Scientist: The binder covers a mostly helical surface, where leucines lie among charged and polar side chains, and reaches onto nearby loops. It is an antibody Fv, and its target is an Spx/MgsR family RNA polymerase-binding regulatory protein from Carnobacteriaceae.

Target: MQVYTHPTCSTCKRALKWLDTHHIAYQSVDIRQQAPSSEFFIQQVEKGVPLTKMMNTSGQLYRELGLKEKVKDMTHEQIAHLLSTEGMLVKRPVMICGDRVSFGANETILEEVWLT

Starting design: VH: EVQLQESGPSLVKPSQTLSLTCSVTGDSKSNDPWSWIRKFPGNKLEYMGYIIGFDLTLYHPSLKSRISITRDTSKNQYYLQLNSVTTEDTATYYCARGRLDYWGQGTSVTVSS VL: DIVLTQSPATLSVTPGDSVSLSCRASQSIDTDLHWYQQKSHESPRLLIKYASQKMSGIPSRFSGSGSGTDFTLSINSVETEDFGMYFCQQDYDPYYTFGGGTKLEIK

In silico complex, binder last:
């Protein structure tokens, strides 16, 4: 399992503890240094994942770039590129193993994706 | 390999607009964002802002009223405009890629009467 | 703005000496601190990202440490090519800032 995290994110810390409690092995990647590829985000959109599940809409960078209004005029390719280059715009943690993916630390979602 | 070169006038009069070009060779999309930084006499560095993605810009608040960063993707060029310059805008101007991991050679600009 | 205070302003040494350059942030910036070298008539060169991660091709005599507010760039056995300016930079806040620099010069 590959997990994209931010070292001081409390949500990320809680999700990593959940993985440890369930004895799930993982490799951490610092999302500030390496975000998931643009191809990865396009694949999630093709699977029907909403942009709101993938974007950190409550973050400072989202506000400072004016993305609430700007995303209305952006294609999925443009959004995927942006997320792949500005990892702090991504809703974290991102957990990936093969075709299984989750965003954020909601335990119901984590149980559905990783324990079934 | 990416290469960056700044160009523009070396002398600008007070109250005029400073306009600089960053010419990029190589794949600019994979090296987003693109930043402008300046170095004042006395070795003080100031981050000015960047452009990323679908022409999204981020400007330092102290410059927001006077700065514009734009690009022409067909020419692989990035532009800095700084309006209403004063002698305090005298500096060496750099463009840089990504997380500032590679900088152009810089261009020296003097603002003087 | 997050203020980065570098000390000393100037460091005069003989080649072979070991030195430490300090960068102190006005608030915690976690490990979002990067070190640059700028020699005369050259562009800044990124040496160390995220406090301690050396860039490819950077000599082993360079190292970085710290987190929170206090950061150090260490050079073990300074060589003649190491003289120049050293800057720290933070990207914890989207409005990046630089330290005032430390000049490393020959004694």
């Amino acid at each position: 399992m590959q997990v994209y995290t931010h070292p001081t994110c409390s949500t990320c810390k809680r999700a990593l503890k959940w993985l440890d409690t369930h004895h799930i092995a993982y490799q951490s990647v610092d999302i500030r240094q390496q975000a998931p590829s643009s191809e990865f985000f396009i694949q999630q959109v093709e699977k029907g994942v909403p942009l709101t599940k993938m974007m950190n809409t409550s973050g400072q960078l989202y506000r400072e770039l004016g993305l609430k209004e700007k995303v209305k005029d952006m294609t999925h390719e443009q959004i995927a590129h942006l997320l792949s280059t500005e990892g702090m715009l991504v809703k974290r943690p991102v957990m990936i193993c093969g075709d299984r993916v989750s965003f954020g630390a909601n335990e119901t979602i984590l149980e559905e994706v990783w324990l079934t | 390999e990416v290469q960056l070169q700044e160009s523009g006038p070396s002398l600008v009069k007070p109250s005029q607009t400073l306009s600089l070009t960053c010419s990029v060779t190589g794949d600019s999309k994979s090296n987003d964002p693109w930043s402008w930084i300046r170095k004042f006499p006395g070795n003080k560095l100031e981050y000015m802002g960047y452009i990323i993605g679908f022409d999204l810009t981020l400007y330092h608040p102290s410059l927001k009223s006077r700065i514009s960063i734009t690009r022409d993707t067909s020419k692989n060029q990035y532009y800095l405009q700084l309006n209403s310059v004063t002698t305090e805008d005298t500096a060496t101007y750099y463009c840089a890629r990504g997380r500032l991991d590679y900088w152009g050679q810089g261009t020296s600009v003097t603002v003087s009467s | 703005d997050i203020v980065l205070t570098q000390s000393p302003a100037t460091l005069s040494v003989t080649p072979g000496d070991s030195v430490s350059l300090s960068c102190r942030a006005s608030q915690s910036i976690d490990t979002d601190l990067h070190w640059y070298q700028q020699k005369s008539h050259e562009s800044p060169r990124l040496l160390i990202k995220y406090a301690s991660q050396k860039m490819s091709g950077i000599p082993s005599r360079f190292s970085g440490s710290g987190s929170g507010t206090d950061f150090t760039l260490s050079i073990n056995s300074v060589e003649t090519e190491d003289f120049g300016m050293y800057f720290c930079q933070q990207d914890y806040d989207p409005y990046y800032t630089f330290g005032g620099g430390t000049k490393l010069e020959i004694k």

Colleague: Every structure and binding verdict here comes from computation, not experiment. Numbering runs sequentially along each chain. Binder residues are marked heavy or light; the rest are the target's. Each mutant is built on and compared with the reference, the best design so far.

Scientist: What does heavy Thr57Val/light Tyr50Leu do?

Colleague: Heavy Thr57 grazes Leu65, while light Tyr50 rests against Arg32 and Gln33. Predicted binding is weaker. Both replacements only skim the target, so losing the ring's packing may be the cost, even though heavy Arg99 now meets Arg32.

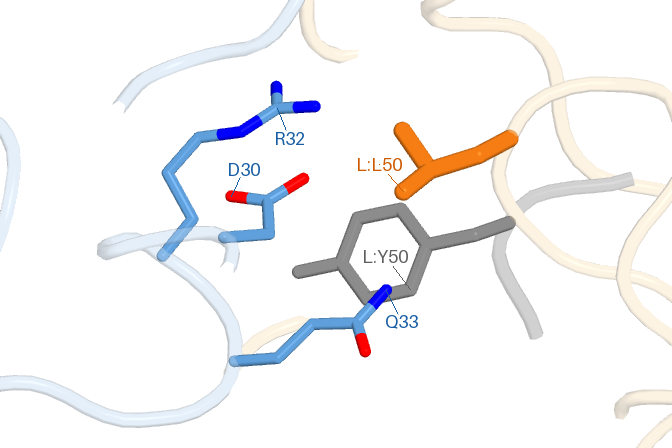
Light Tyr50Leu near Asp30, Arg32 and Gln33, with the old side chain gray, the new orange and target residues blue. Here and below, any dashes link polar atoms that lie close in one sampled model; the text goes by what most predictions agree on, which may be fewer bonds.

Scientist: And heavy Pro33Asp/Phe54Val?

Colleague: The proline, in CDR-H1, has no lasting contact; the phenylalanine, in CDR-H2, lies against Gln78. This mutant comes out behind in the prediction. Valine still reaches Gln78, but the aspartate sits near Glu86, suggesting charge repulsion.

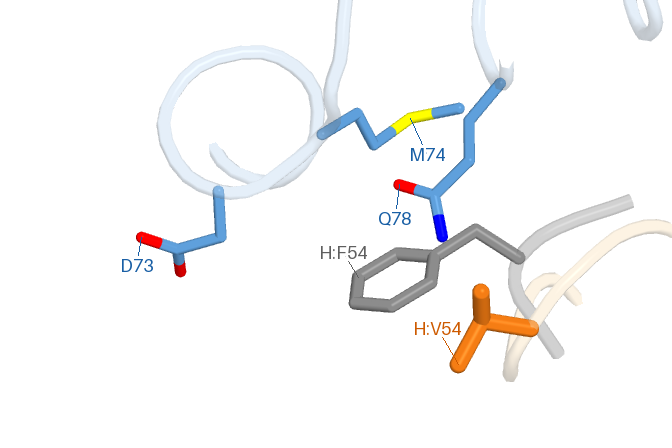
Heavy Phe54Val near target Asp73, Met74 and Gln78.

Scientist: What about heavy Phe54Leu/Leu56Asn?

Colleague: Heavy Phe54 meets Gln78, and heavy Leu56 nestles against Leu67, Lys70 and Leu82. The predicted effect is negative. Both new side chains make only glancing contact. A polar asparagine probably suits this greasy patch poorly, despite a new backbone hydrogen bond from heavy Asp55 to Lys70.

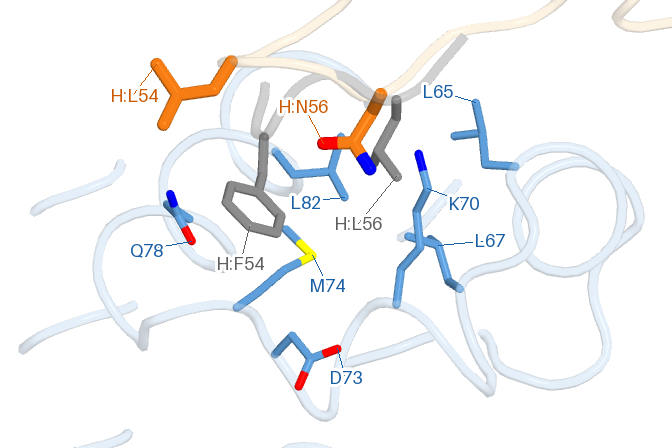
Heavy Phe54Leu/Leu56Asn near target Leu67, Lys70, Gln78 and Leu82.

Scientist: How does heavy Lys29Asp/Phe54Pro fare?

Colleague: The lysine brushes His81, and the ring contacts Gln78. Predicted binding is about the same, so the reference stays. Aspartate also brushes His81, while proline fits against Met74 and Gln78. Neighbouring contacts are both gained and lost, perhaps cancelling out.

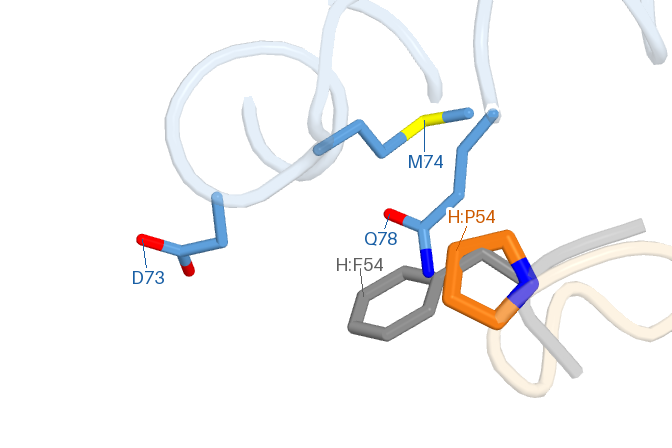
Heavy Phe54Pro near target Asp73, Met74 and Gln78.

Scientist: And heavy Ile52Val/Leu56Ile?

Colleague: Heavy Ile52 touches Leu82 and Glu86; heavy Leu56 touches Leu67, Lys70 and Leu82. This mutant comes out ahead in the prediction and becomes the reference. Valine sits against Leu82 and Thr85, isoleucine against Leu65 and Met74. Heavy Tyr50 and heavy Leu58 now reach Leu65, and that tyrosine hydrogen-bonds to Glu86, although heavy Phe54 leaves Gln78. Reshaping these hydrophobic side chains may seat CDR-H2 better.

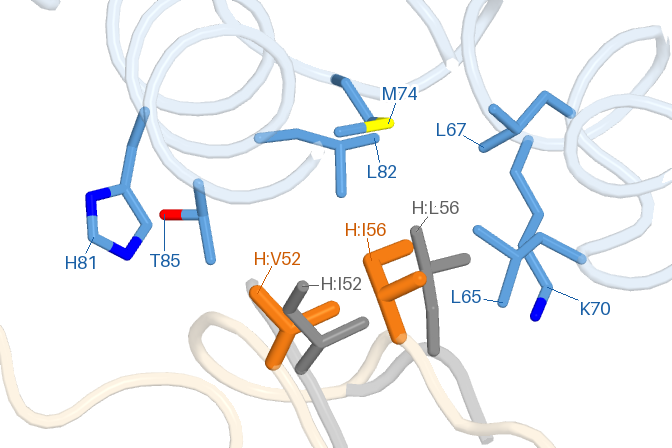
Heavy Ile52Val/Leu56Ile near target Leu65, Met74, Leu82 and Thr85.

Scientist: What happens with heavy Gly53Lys/light Tyr95Trp?

Colleague: The glycine grazes His81; the tyrosine, in CDR-L3, lies against Glu64 and hydrogen-bonds to it. Predicted binding is much weaker. No reliable arrangement emerges, so contacts cannot explain it, though either larger side chain might crowd the interface.

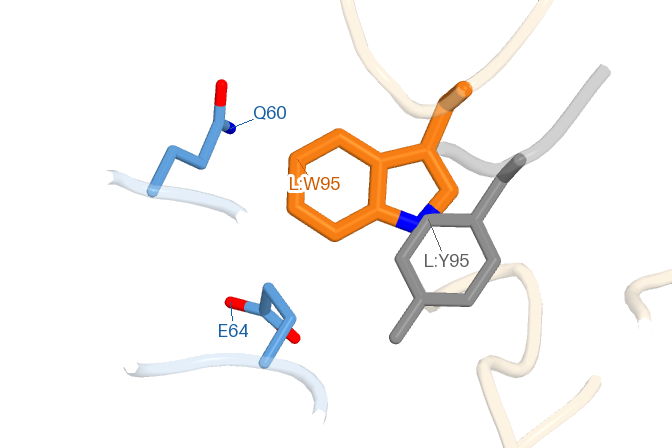
Light Tyr95Trp near target Gln60 and Glu64.

Scientist: And heavy Tyr50Pro/light Tyr50Glu?

Colleague: Heavy Tyr50 covers Leu65 and hydrogen-bonds to Glu86. Light Tyr50 contacts Arg32 and Gln33, hydrogen-bonding to the arginine's backbone. The predicted effect is strongly negative. The binder shifts, and proline holds no stable contact. Glutamate forms a salt bridge with Arg32, apparently too little to replace two rings.

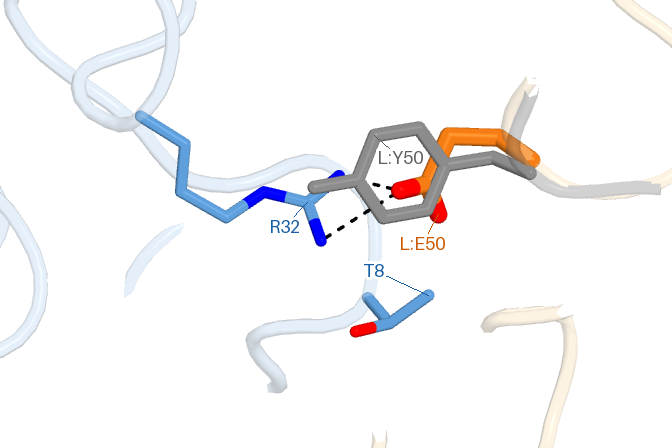
Light Tyr50Glu near target Thr8 and Arg32, with the old binder laid onto the new pose.

Scientist: What of light Asp32Tyr/Asp93Thr?

Colleague: Light Asp32 forms a salt bridge with Arg32, and light Asp93 hydrogen-bonds to Gln60. The prediction is roughly level, and neither mutation is kept. Tyrosine hydrogen-bonds to target Asp30 and leans on Arg32, which threonine skims. New backbone hydrogen bonds from light Asp91 and light Tyr92 to Arg32 may help offset the lost bridge.

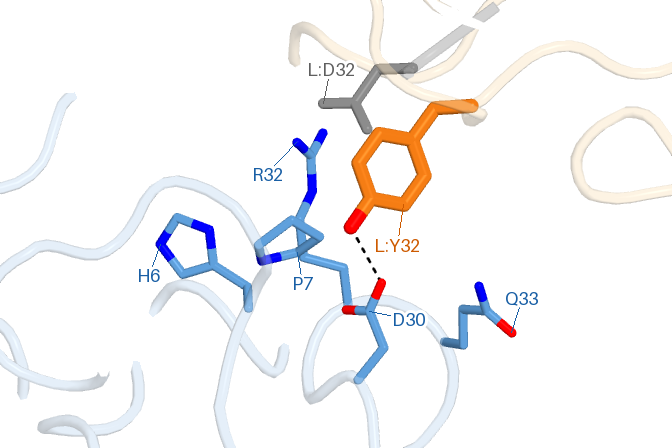
Light Asp32Tyr near target Asp30, Arg32 and Gln33.

Scientist: And heavy Tyr50Leu/Ile56Gly?

Colleague: Both old residues touch Leu65; the tyrosine also bonds to Glu86, and the isoleucine meets Met74. This is expected to be a far weaker binder. Its placement is too uncertain for reading contacts, but removing a hydroxyl and so much hydrophobic surface plausibly undermines CDR-H2's fit.

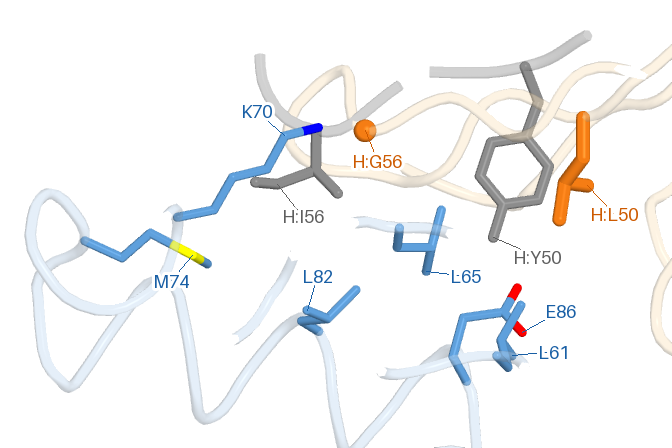
Heavy Tyr50Leu/Ile56Gly near target Leu65, Met74 and Glu86.

Scientist: How about heavy Ile56Tyr/light Lys49Tyr?

Colleague: The isoleucine rests on Leu65 and Met74, while the framework lysine just reaches Gln33. The mutant comes out far behind in the prediction. There is no dependable model of its contacts; tyrosine may simply be too bulky at heavy 56.

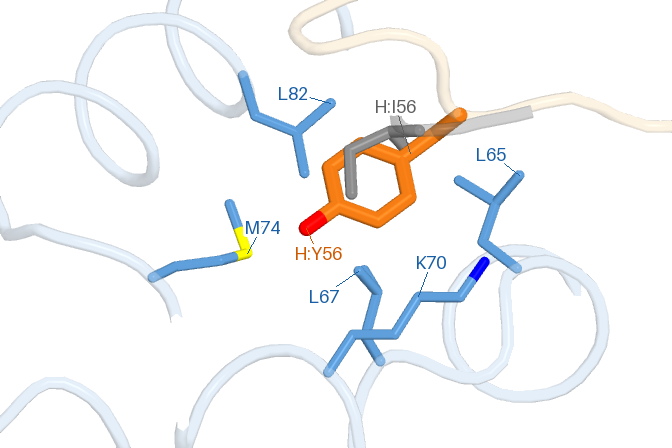
Heavy Ile56Tyr near target Leu65, Leu67 and Met74.

Scientist: And heavy Gly53Gln/light Tyr50Arg?

Colleague: The glycine skims His81, and the tyrosine lies along Arg32 and Gln33. Predicted binding is much weaker. Yet glutamine hydrogen-bonds to His81, and arginine forms a salt bridge with target Asp30. Heavy Val52 loses Leu82 and Thr85, so the polar gains may come at the expense of packing.

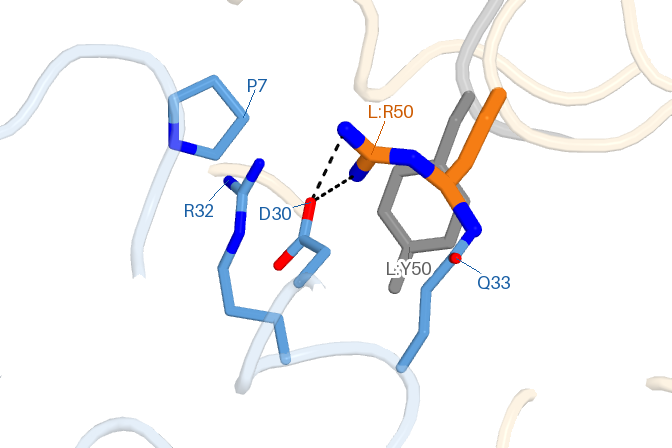
Light Tyr50Arg near target Asp30, Arg32 and Gln33.

Scientist: What does light Pro94Gln/Tyr95Lys do?

Colleague: The proline sits against Gln60 and Leu61, and the tyrosine bonds to Glu64. The predicted effect is negative. Glutamine keeps proline's contacts and adds a hydrogen bond to Gln60, but lysine finds no lasting partner, and heavy Leu58 loses Glu64. The missing tyrosine seems the likelier cause.

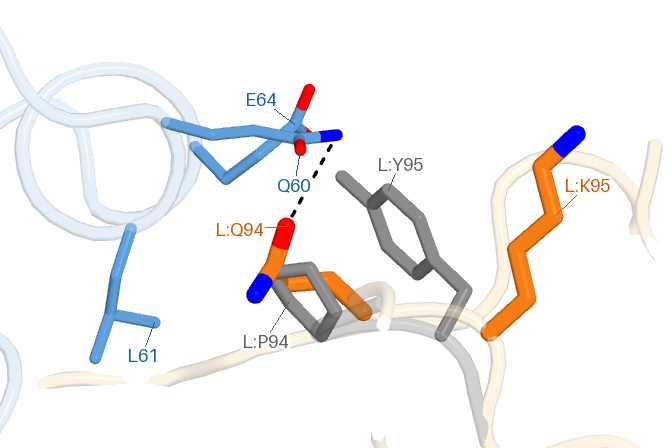
Light Pro94Gln/Tyr95Lys near target Gln60, Leu61 and Glu64.

Scientist: And light Thr31Asp/Pro94Val?

Colleague: The threonine, in CDR-L1, hydrogen-bonds to Arg32; the proline meets Gln60 and Leu61. This is expected to be a stronger binder, and it becomes the reference. Aspartate forms a salt bridge with Arg32. Valine touches Gln60, Leu61 and Glu64, and its backbone hydrogen-bonds to Gln60, perhaps through the amide hydrogen that proline lacks. Heavy Phe54 also regains Gln78. Either mutation, or both, could be responsible.

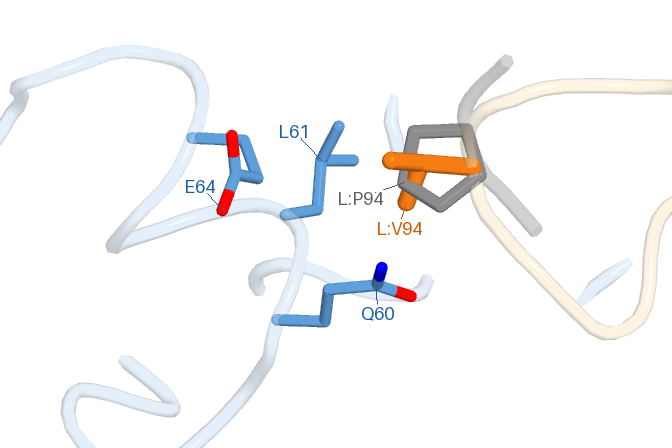
Light Pro94Val near target Gln60, Leu61 and Glu64.

Scientist: What about heavy Ile56Val/light Tyr95Asp?

Colleague: The isoleucine contacts Leu65 and Met74, the tyrosine Glu64. In the prediction, this pair comes out far behind. Valine still finds Leu65 and reaches Leu67, but aspartate engages nothing consistently, and light Val94 loses its bond to Gln60. A short acid is probably a poor substitute for a ring beside Glu64.

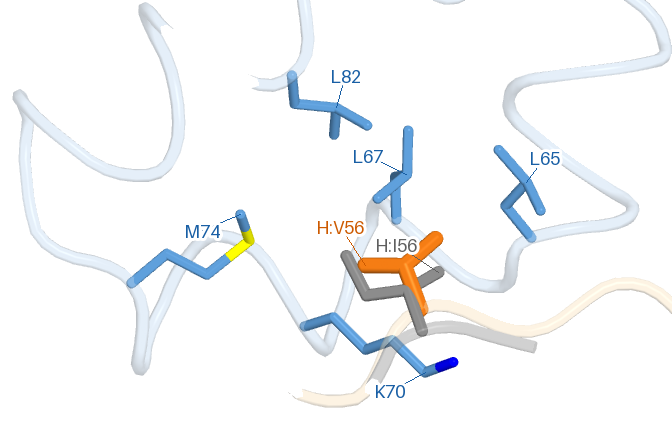
Heavy Ile56Val near target Leu65, Leu67 and Met74.

Scientist: And heavy Tyr50Asp/light Asp31Ser?

Colleague: The tyrosine engages Leu65 and Glu86, while light Asp31 pairs with Arg32. Predicted binding is far weaker. Neither replacement keeps a regular contact, so the loss of packing, hydrogen bond and salt bridge together is the likely reason.

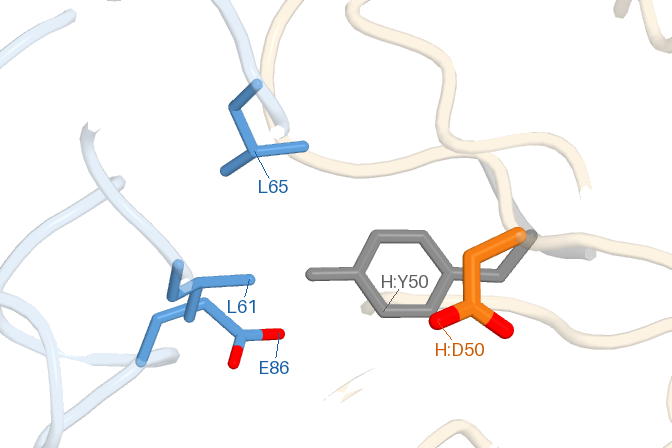
Heavy Tyr50Asp near target Leu61, Leu65 and Glu86.

Scientist: How does heavy Asp32Ser/light Asp93Ser fare?

Colleague: Heavy Asp32 grazes His81 and Thr85, and light Asp93 hydrogen-bonds to Gln60. The predicted effect is neutral, leaving the reference unchanged. Light Ser93 preserves that bond, and heavy Ser32 gives up only marginal contacts, which probably explains the tie.

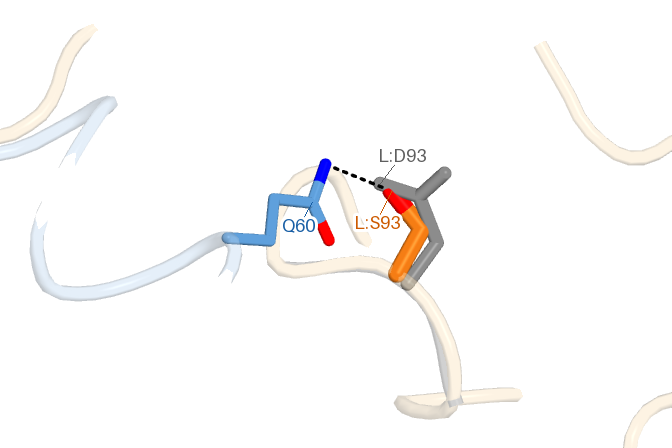
Light Asp93Ser near target Gln60.

Scientist: Which design is best overall?

Colleague: The one carrying heavy Ile52Val/Leu56Ile and light Thr31Asp/Pro94Val. Its predicted binding is stronger than the starting design's, and its interface is modelled with confidence.

Final design: VH: EVQLQESGPSLVKPSQTLSLTCSVTGDSKSNDPWSWIRKFPGNKLEYMGYIVGFDITLYHPSLKSRISITRDTSKNQYYLQLNSVTTEDTATYYCARGRLDYWGQGTSVTVSS VL: DIVLTQSPATLSVTPGDSVSLSCRASQSIDDDLHWYQQKSHESPRLLIKYASQKMSGIPSRFSGSGSGTDFTLSINSVETEDFGMYFCQQDYDVYYTFGGGTKLEIK

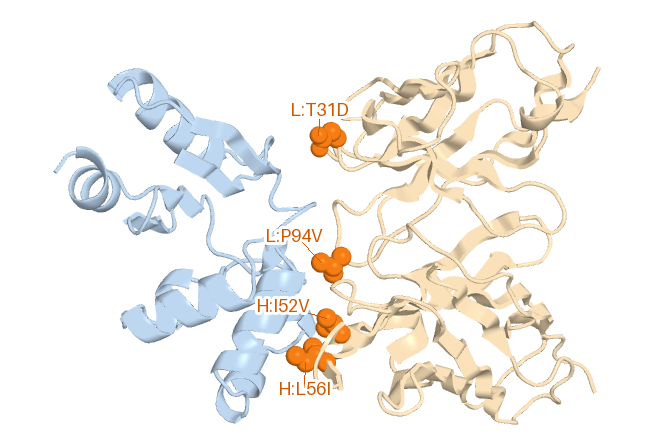
The whole final complex, with the target pale blue, the binder pale orange and side chains that differ from the start as orange spheres.

Scientist: So what does this target want from a binder?

Colleague: Mutations come in pairs here, so single-position preferences are inferences. The predictions favor branched hydrophobic side chains on the helical patch: heavy Val52 on Leu82, heavy Ile56 on Leu65 and Met74, and heavy Leu58 on Glu64 and Leu65. They also favor tyrosines at heavy 50 for Leu65 and Glu86, light 50 for Arg32 and Gln33, and light 95 for Glu64.

Around these, the favored design matches charges, with light Asp31 and light Asp32 facing Arg32 and heavy Arg99 facing Glu86, while light Val94 offers its backbone to Gln60. There appears to be some freedom at heavy 29, 32 and 54 and light 32 and 93.

The predictions argue against replacing those three tyrosines, enlarging heavy Gly53, putting an acid near Glu86, or using glycine, asparagine or tyrosine at heavy 56. A new salt bridge does not appear to make up for lost packing at the core of this interface.